Minibinder mutants against UPF0102 protein RSal33209_1090

The target is UPF0102 protein RSal33209_1090.

Target sequence: MRTKIELGKLGENLAADFLERRGFRIVDTNWRCPSGEIDLVAFDGEFLVIAEVKARRSLRYGHPFEAITDAKLRRLRTLAVLWARHHGFFSSPIRIDAVAVLIPQGEEPRLEHLRGLG

Starting binder sequence: GLSVDEMVALFEAELAKEFQGVTTEEEAEAKEDQVADAGFAELGVTSPVVKAQVHEQIDDYVNAFIKELLARQ

The predicted pose of the binder on its target:
């Protein structure tokens, strides 16, 4: 786990596995449209969940959840609606979650899950 | 004091200079750390919240550079 791109991919894979173990059903990853992209899309029961994944080597520059601004949340909600309409899930309630993945050099990854942002 | 957006603009301008001649992901990541550490120290930024917000945007900038770097190879 040496490069920045590799860290991001590992973080997304670990987050997906973490959510699946907690009963989520992952239905899409790295979905892109002209307005942006979504890291993970999953169902948690009846909720359509959009999960933003933040992978870091350390907390040197603060906790990853602190980087998620109100503007980012509004963008994620818009993307969630676009994904839902594109895939025909018109009546599913939408929730935005975040997963922080801390992957220190030479240590086991640590994951934190924040249900229902803002 | 500078806003988050103003700090991001300053750090990205410095990164653009530092990225001259950079050819690997490892070099780009090292430059990101160097510029962020020096910039926060020079500006006297100690707030973890401000650092996280600035670093996230810088991180997006650096990831975009790396993607373009790899696409040229």
């Amino acid at each position: 786990m040496r490069t920045k791109i590799e860290l991001g991919k590992l973080g997304e894979n670990l987050a997906a596995d973490f959510l699946e173990r907690r009963g989520f059903r992952i239905v899409d990853t790295n979905w892109r449209c002209p307005s942006g992209e979504i890291d993970l899309v999953a169902f948690d029961g009846e909720f359509l969940v959009i999960a933003e994944v933040k992978a870091r080597r350390s907390l040197r520059y603060g906790h990853p959840f602190e980087a998620i601004t109100d503007a980012k949340l509004r963008r994620l909600r818009t993307l969630a609606v676009l994904w839902a309409r594109h895939h025909g899930f018109f009546s599913s309630p939408i929730r935005i979650d975040a997963v922080a993945v801390l992957i220190p050099q030479g240590e086991e990854p640590r994951l934190e899950h924040l249900r229902g942002l803002g | 004091g500078l806003s988050v957006d103003e700090m991001v603009a300053l750090f990205e301008a410095e990164l653009a200079k530092e990225f001259q001649g950079v050819t690997t992901e490892e070099e780009a990541e090292a430059k990101e750390d160097q510029v962020a550490d020096a910039g926060f120290a020079e500006l006297g930024v100690t707030s973890p919240v401000v650092k996280a917000q600035v670093h996230e945007q810088i991180d997006d900038y650096v990831n975009a550079f790396i993607k373009e770097l790899l696409a040229r190879q």

All structures and effects on binding described here are computed, not measured.

Mutant 1. Mutating binder Asp33 to Lys, in helix 2, is predicted to weaken binding. The aspartate only grazes target Arg60 and Tyr61, and the mutant cannot be placed reliably on the target. A positive charge near Arg60 may be unwelcome in this background, but there are no new contacts to check that against. The starting design remains the parent sequence.

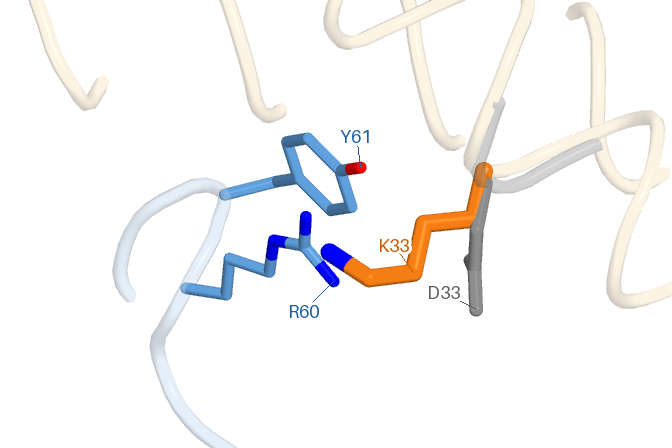
Binder Asp33 to Lys, overlaid on the parent's pose near target Arg60 and Tyr61, with the old side chain gray, the new one orange and target residues blue. Here and below, any dashes link polar atoms that lie close in one sampled model; the discussion ignores those that don't recur across predictions.

Mutant 2. With Glu29 to Asn and Asp37 to Glu, both in binder helix 2, predicted affinity falls. In the parent, Glu29 forms a salt bridge with target Arg57, while Asp37 pairs with target Arg60 and hydrogen-bonds to target Tyr61. The mutant has no dependable pose. Either the lost charge at 29 or the longer reach at 37 could be responsible, and neither mutation is kept.

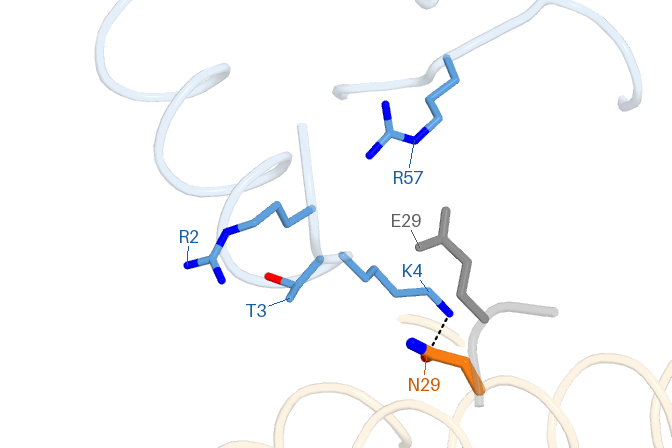
Binder Glu29 to Asn, with target Arg2, Thr3, Lys4 and Arg57.

Mutant 3. Glu26 to Gln in binder helix 2 and His55 to Lys in helix 3 leave predicted binding about the same. Position 26 makes no lasting contact in either form. Lys55 lies against target Tyr61 as the histidine does, but brings its charge near target Lys4, while binder Glu29 gains packing and a hydrogen bond to that lysine's backbone. These effects may offset one another. The parent sequence stands.

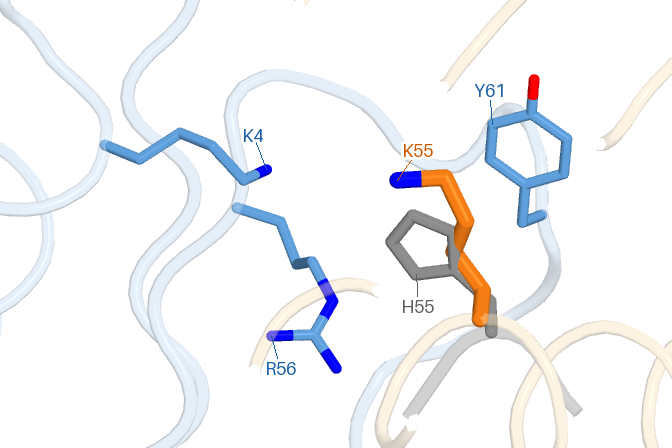
Binder His55 to Lys, with target Lys4, Arg56 and Tyr61.

Mutant 4. Binder Glu56 to Asp, in helix 3, is predicted to strengthen binding greatly. Both acids form salt bridges with target Lys54 and Arg56 and touch target Ala67, but the glutamate also approaches target Glu52. Being shorter by a methylene group, aspartate probably keeps the attraction while escaping that repulsion. Binder Gln53 also gains contact with target Ala67 and a hydrogen bond to the backbone of target Glu66, and binder Glu29 settles against target Lys4. This mutant becomes the parent sequence.

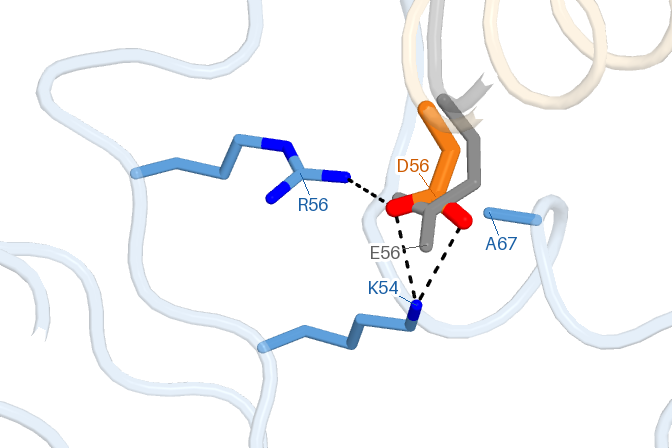
Binder Glu56 to Asp, with target Lys54, Arg56 and Ala67.

Mutant 5. After binder Glu26 to Asn, in helix 2, predicted affinity holds roughly level. The glutamate has no stable partner, and the asparagine merely brushes target Met1. Binder Glu25 gains a hydrogen bond to the backbone of target Ile5, while binder Gln53 loses its recently acquired contacts, which suggests that they are not the main benefit of Asp56. The mutation is not carried forward.

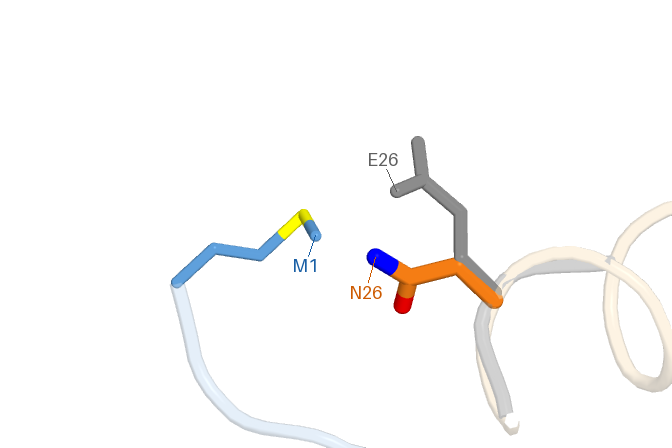
Binder Glu26 to Asn, with target Met1.

Mutant 6. Combining Glu25 to Tyr and Glu29 to Trp in binder helix 2 makes the modelled interface deteriorate sharply. In the parent, Glu25 touches and hydrogen-bonds to target Thr3, and Glu29 rests on target Lys4 while pairing with target Arg57. No trustworthy complex emerges for the mutant. The rings remove negative charge and add bulk, either of which could hurt at either position. Both are dropped.

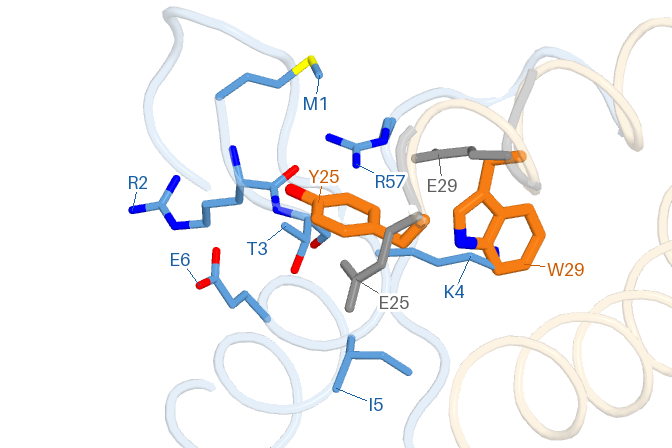
Binder Glu25 to Tyr and Glu29 to Trp, overlaid on the parent's pose, with target Met1 through Glu6 and Arg57.

Mutant 7. Carrying Glu29 to Leu alone, the binder is predicted to bind far worse. Its placement becomes uncertain. Leucine could in principle still lean on target Lys4, but it cannot replace the salt bridge to target Arg57. A need for an acid at 29 would fit this result as well as the mutants containing Asn29 or Trp29. The parent sequence keeps its glutamate.

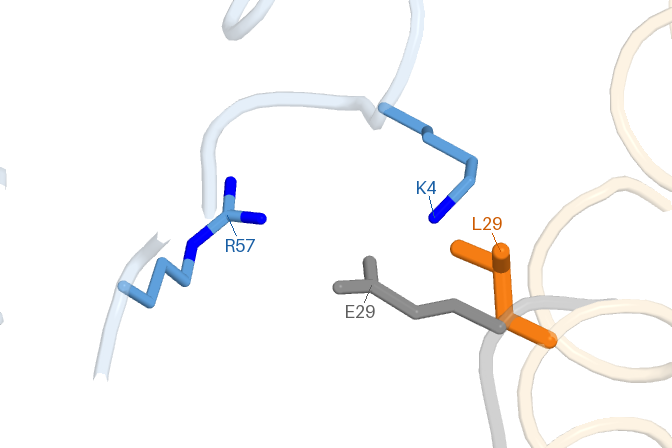
Binder Glu29 to Leu, with target Lys4 and Arg57.

Mutant 8. Binder Asp33 to Leu and His55 to Asn together make little difference to predicted affinity. In the current parent, Asp33 has a salt bridge with target Arg60 and a backbone hydrogen bond to target Tyr61. Leucine trades these for packing against the tyrosine. Asn55 also stays against that ring, and binder Asp59 gains a salt bridge with target Arg56. The acid at 33 appears replaceable, but the parent sequence is unchanged.

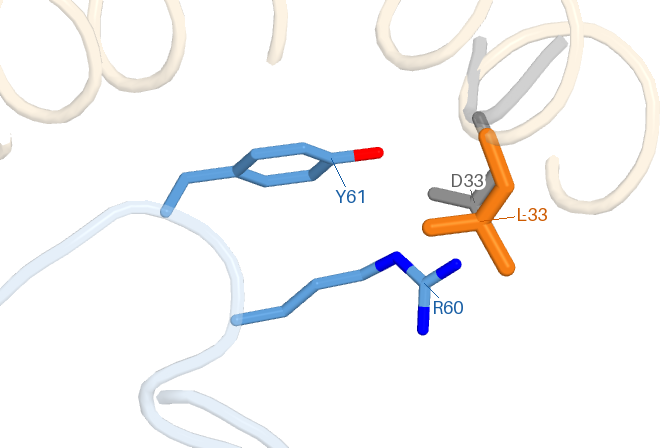
Binder Asp33 to Leu, with target Arg60 and Tyr61.

Mutant 9. When binder Asp33 to Lys is paired with Pro48 to Ser in helix 3, predicted affinity rises. The proline only skims target Tyr61 and Gly62, whereas serine hydrogen-bonds to target Glu66. Lys33 gives up the aspartate's polar contacts and lies along target Arg60 despite their like charges, and binder Glu25 gains a hydrogen bond to the backbone of target Ile5. Since Lys33 alone fares worse in mutant 1, serine is a plausible source of the gain, but the backgrounds differ and neither mutation is isolated here. Both enter the parent sequence.

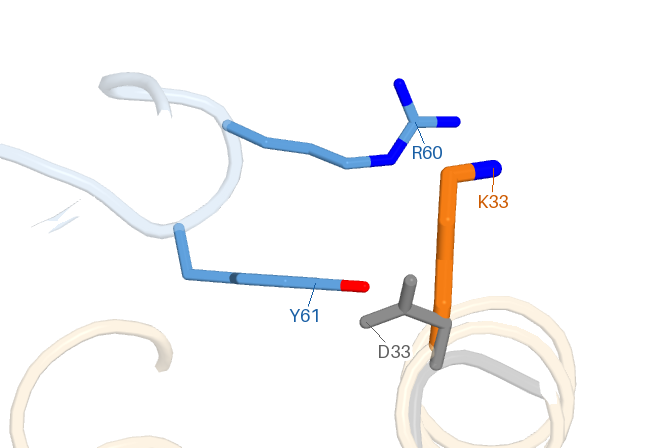
Binder Asp33 to Lys, with target Arg60 and Tyr61.

Mutant 10. His55 to Ala and Tyr61 to Phe, both in binder helix 3, are predicted to weaken binding. The binder's own residue 61 makes no persistent target contact before or after. Ala55 still reaches the target's Tyr61, though it offers less surface than His, Lys or Asn. That may explain the decline, although an effect of Phe61 within the binder cannot be excluded. Neither is kept.

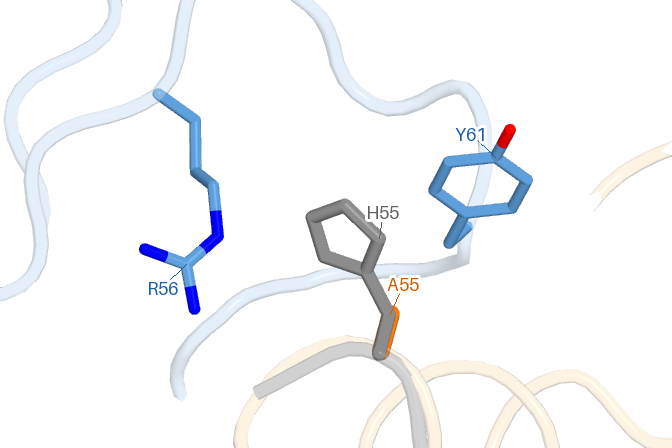
Binder His55 to Ala, with target Arg56 and Tyr61.

Mutant 11. With Phe40 to Leu in binder helix 2 and Asp56 to Asn in helix 3, predicted affinity falls steeply. The parent sets Phe40 against target Tyr61 and pairs Asp56 with target Lys54 and Arg56, while the mutant finds no convincing position. Asparagine has nearly the shape of aspartate without its charge, so lost salt bridges are a likely cause, though the missing ring at 40 may contribute. The parent sequence stands.

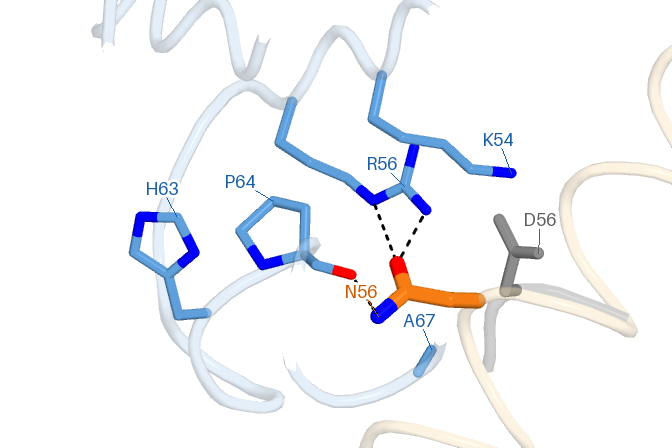
Binder Asp56 to Asn, with target Lys54, Arg56, His63, Pro64 and Ala67.

Mutant 12. A binder with Val49 to Gly and His55 to Pro, both in helix 3, is predicted to bind much worse. Val49 ordinarily touches target Glu66 and His55 touches target Tyr61, but the mutant complex is too uncertain to read. Glycine is flexible and proline lacks the amide hydrogen used in helical bonding, so the pair probably destabilizes the helix. Both are discarded.

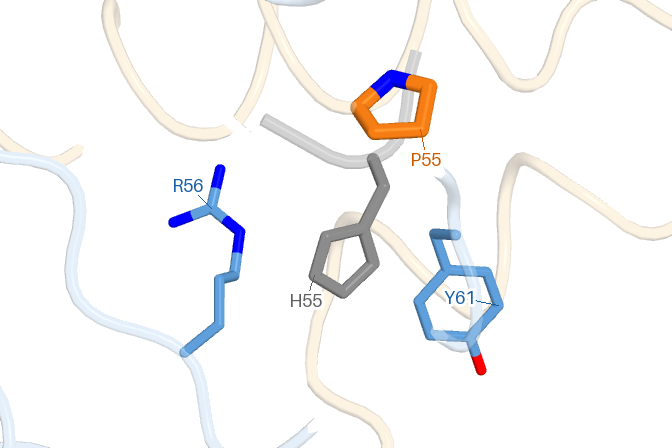
Binder His55 to Pro, overlaid on the parent's pose, with target Arg56 and Tyr61.

Mutant 13. Binder Val49 to Gly, now with Ala52 to Pro in the same helix, is predicted to weaken binding severely. In the parent, Ala52 nestles against target Glu66 and Ala67 and shares a main-chain hydrogen bond with target Tyr61. The mutant lacks a reliable pose. Proline may disrupt this close backbone approach, but Gly49 is common to this mutant and the previous one and could hurt both. The parent sequence is retained.

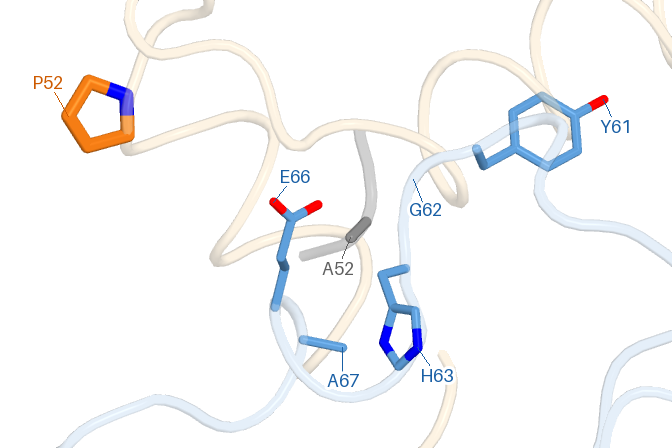
Binder Ala52 to Pro, overlaid on the parent's pose, with target Tyr61, Gly62, His63, Glu66 and Ala67.

Mutant 14. On introducing Ala36 to Leu in binder helix 2 and Val49 to Ala in helix 3, the modelled interface improves. Leu36 keeps the contact with target Tyr61 and presumably covers more of its ring. Ala49 exchanges the valine's packing for a backbone hydrogen bond to target Glu66, and alanine generally suits a helix better than valine or glycine. Target Arg56 also gains packing from binder His55 and a salt bridge from binder Asp59, while binder Glu25 loses its hydrogen bond to target Ile5. The two contributions cannot be separated, and both mutations join the parent sequence.

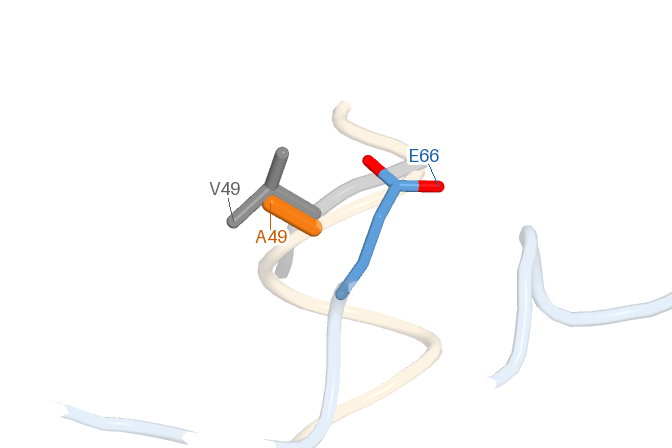
Binder Val49 to Ala, with target Glu66.

Mutant 15. Binder Phe19 to Leu, in helix 1, leaves predicted affinity essentially unchanged. Neither side chain engages the target steadily. Binder Glu25 picks up packing against target Ile5 and a hydrogen bond to its backbone, with no evident benefit. The parent sequence keeps Phe19.

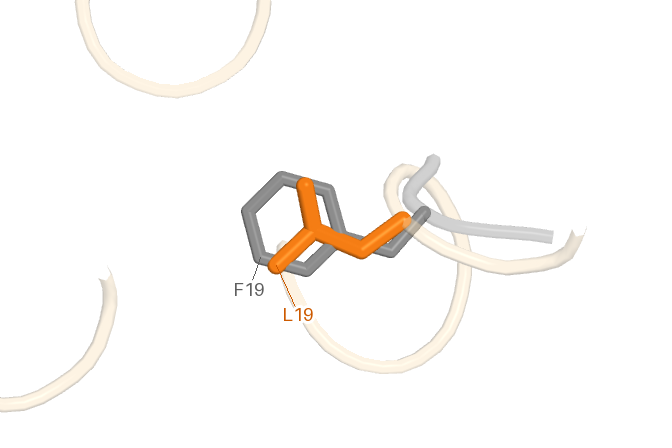
Binder Phe19 to Leu, with no target residue near enough to be drawn.

Mutant 16. Glu25 to Trp in binder helix 2 and Ala52 to Asn in helix 3 bring a large fall in predicted affinity. Trp25 spreads over target Met1, Arg2 and Thr3 but loses the hydrogen bond to Thr3. Asn52 keeps the alanine's contacts and adds hydrogen bonds to target Arg56 and the backbone of target Tyr61, Gly62 and His63. Binder Glu29 gains a hydrogen bond to the backbone of target Lys4. However, binder Asp59 loses its salt bridge with target Arg56, and binder Val62 and Asn63 come away from Lys4. The larger side chains may gain local contacts at the expense of how helix 3 sits. Neither is kept.

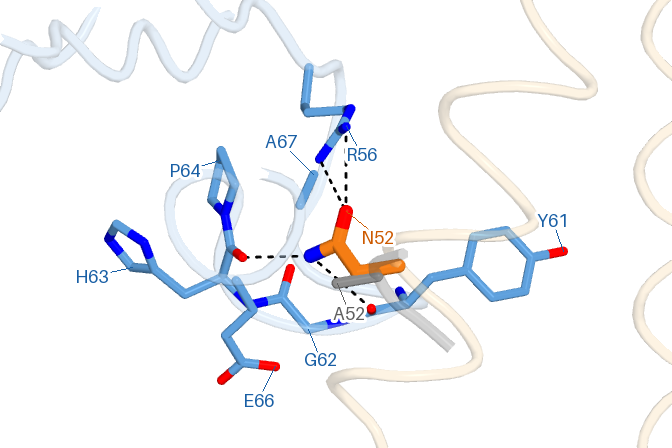
Binder Ala52 to Asn, with target Arg56, Tyr61 through Pro64, Glu66 and Ala67.

Mutant 17. Mutating binder Phe40 to Gly, in helix 2, is predicted to weaken binding. Position 40 loses its contact with target Tyr61, and new packing from binder Asp37 against that tyrosine apparently does not compensate. Glycine may also loosen the helix. The parent sequence keeps Phe40.

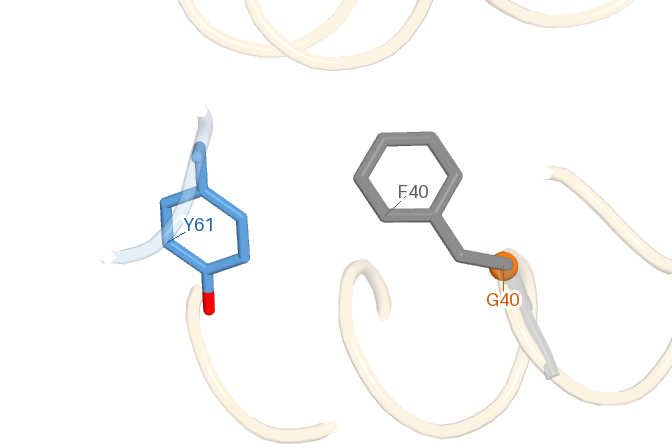
Binder Phe40 to Gly, with target Tyr61.

The best design overall is mutant 14, which carries Asp33 to Lys, Ala36 to Leu, Pro48 to Ser, Val49 to Ala and Glu56 to Asp. It is predicted to bind far better than the starting design, and its interface is modelled with confidence.

Final binder sequence: GLSVDEMVALFEAELAKEFQGVTTEEEAEAKEKQVLDAGFAELGVTSSAVKAQVHDQIDDYVNAFIKELLARQ

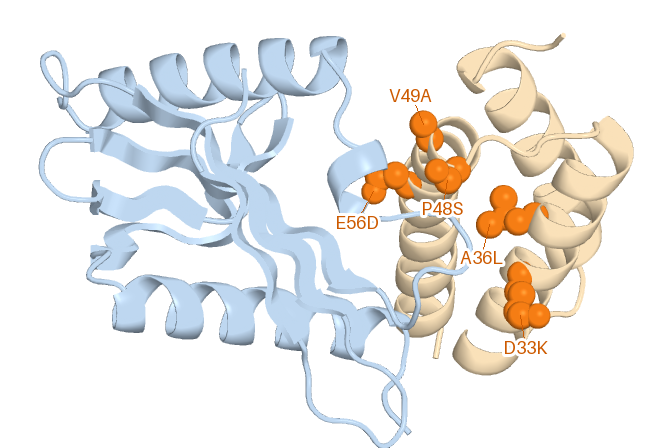
The whole final complex, with the target pale blue, the binder pale orange and the side chains that differ from the start as orange spheres.

Against this target, the predictions favor acids on binder helices 2 and 3 that meet the target's basic side chains. The clearest cases are a short acid at 56, which reaches target Lys54 and Arg56 while avoiding target Glu52, and Glu29 opposite target Arg57. Binder Glu32, Asp37 and Asp59 supply further salt bridges, though none is tested alone.

They also favor substantial side chains around target Tyr61, with Phe at binder position 40 and, less certainly, Leu at 36 and something larger than Ala at 55. Near target Glu66, the preferred designs use small residues: binder Ser48, Ala49 and Ala52. Binder positions 19 and 26 appear indifferent to the mutations tried, and the effect at 33 depends on context. The predictions argue against neutralizing the acids at 29 or 56, putting glycine or proline within the contacting helices, and adding bulk at 25 or 52, although several of these cautions rest on paired mutations.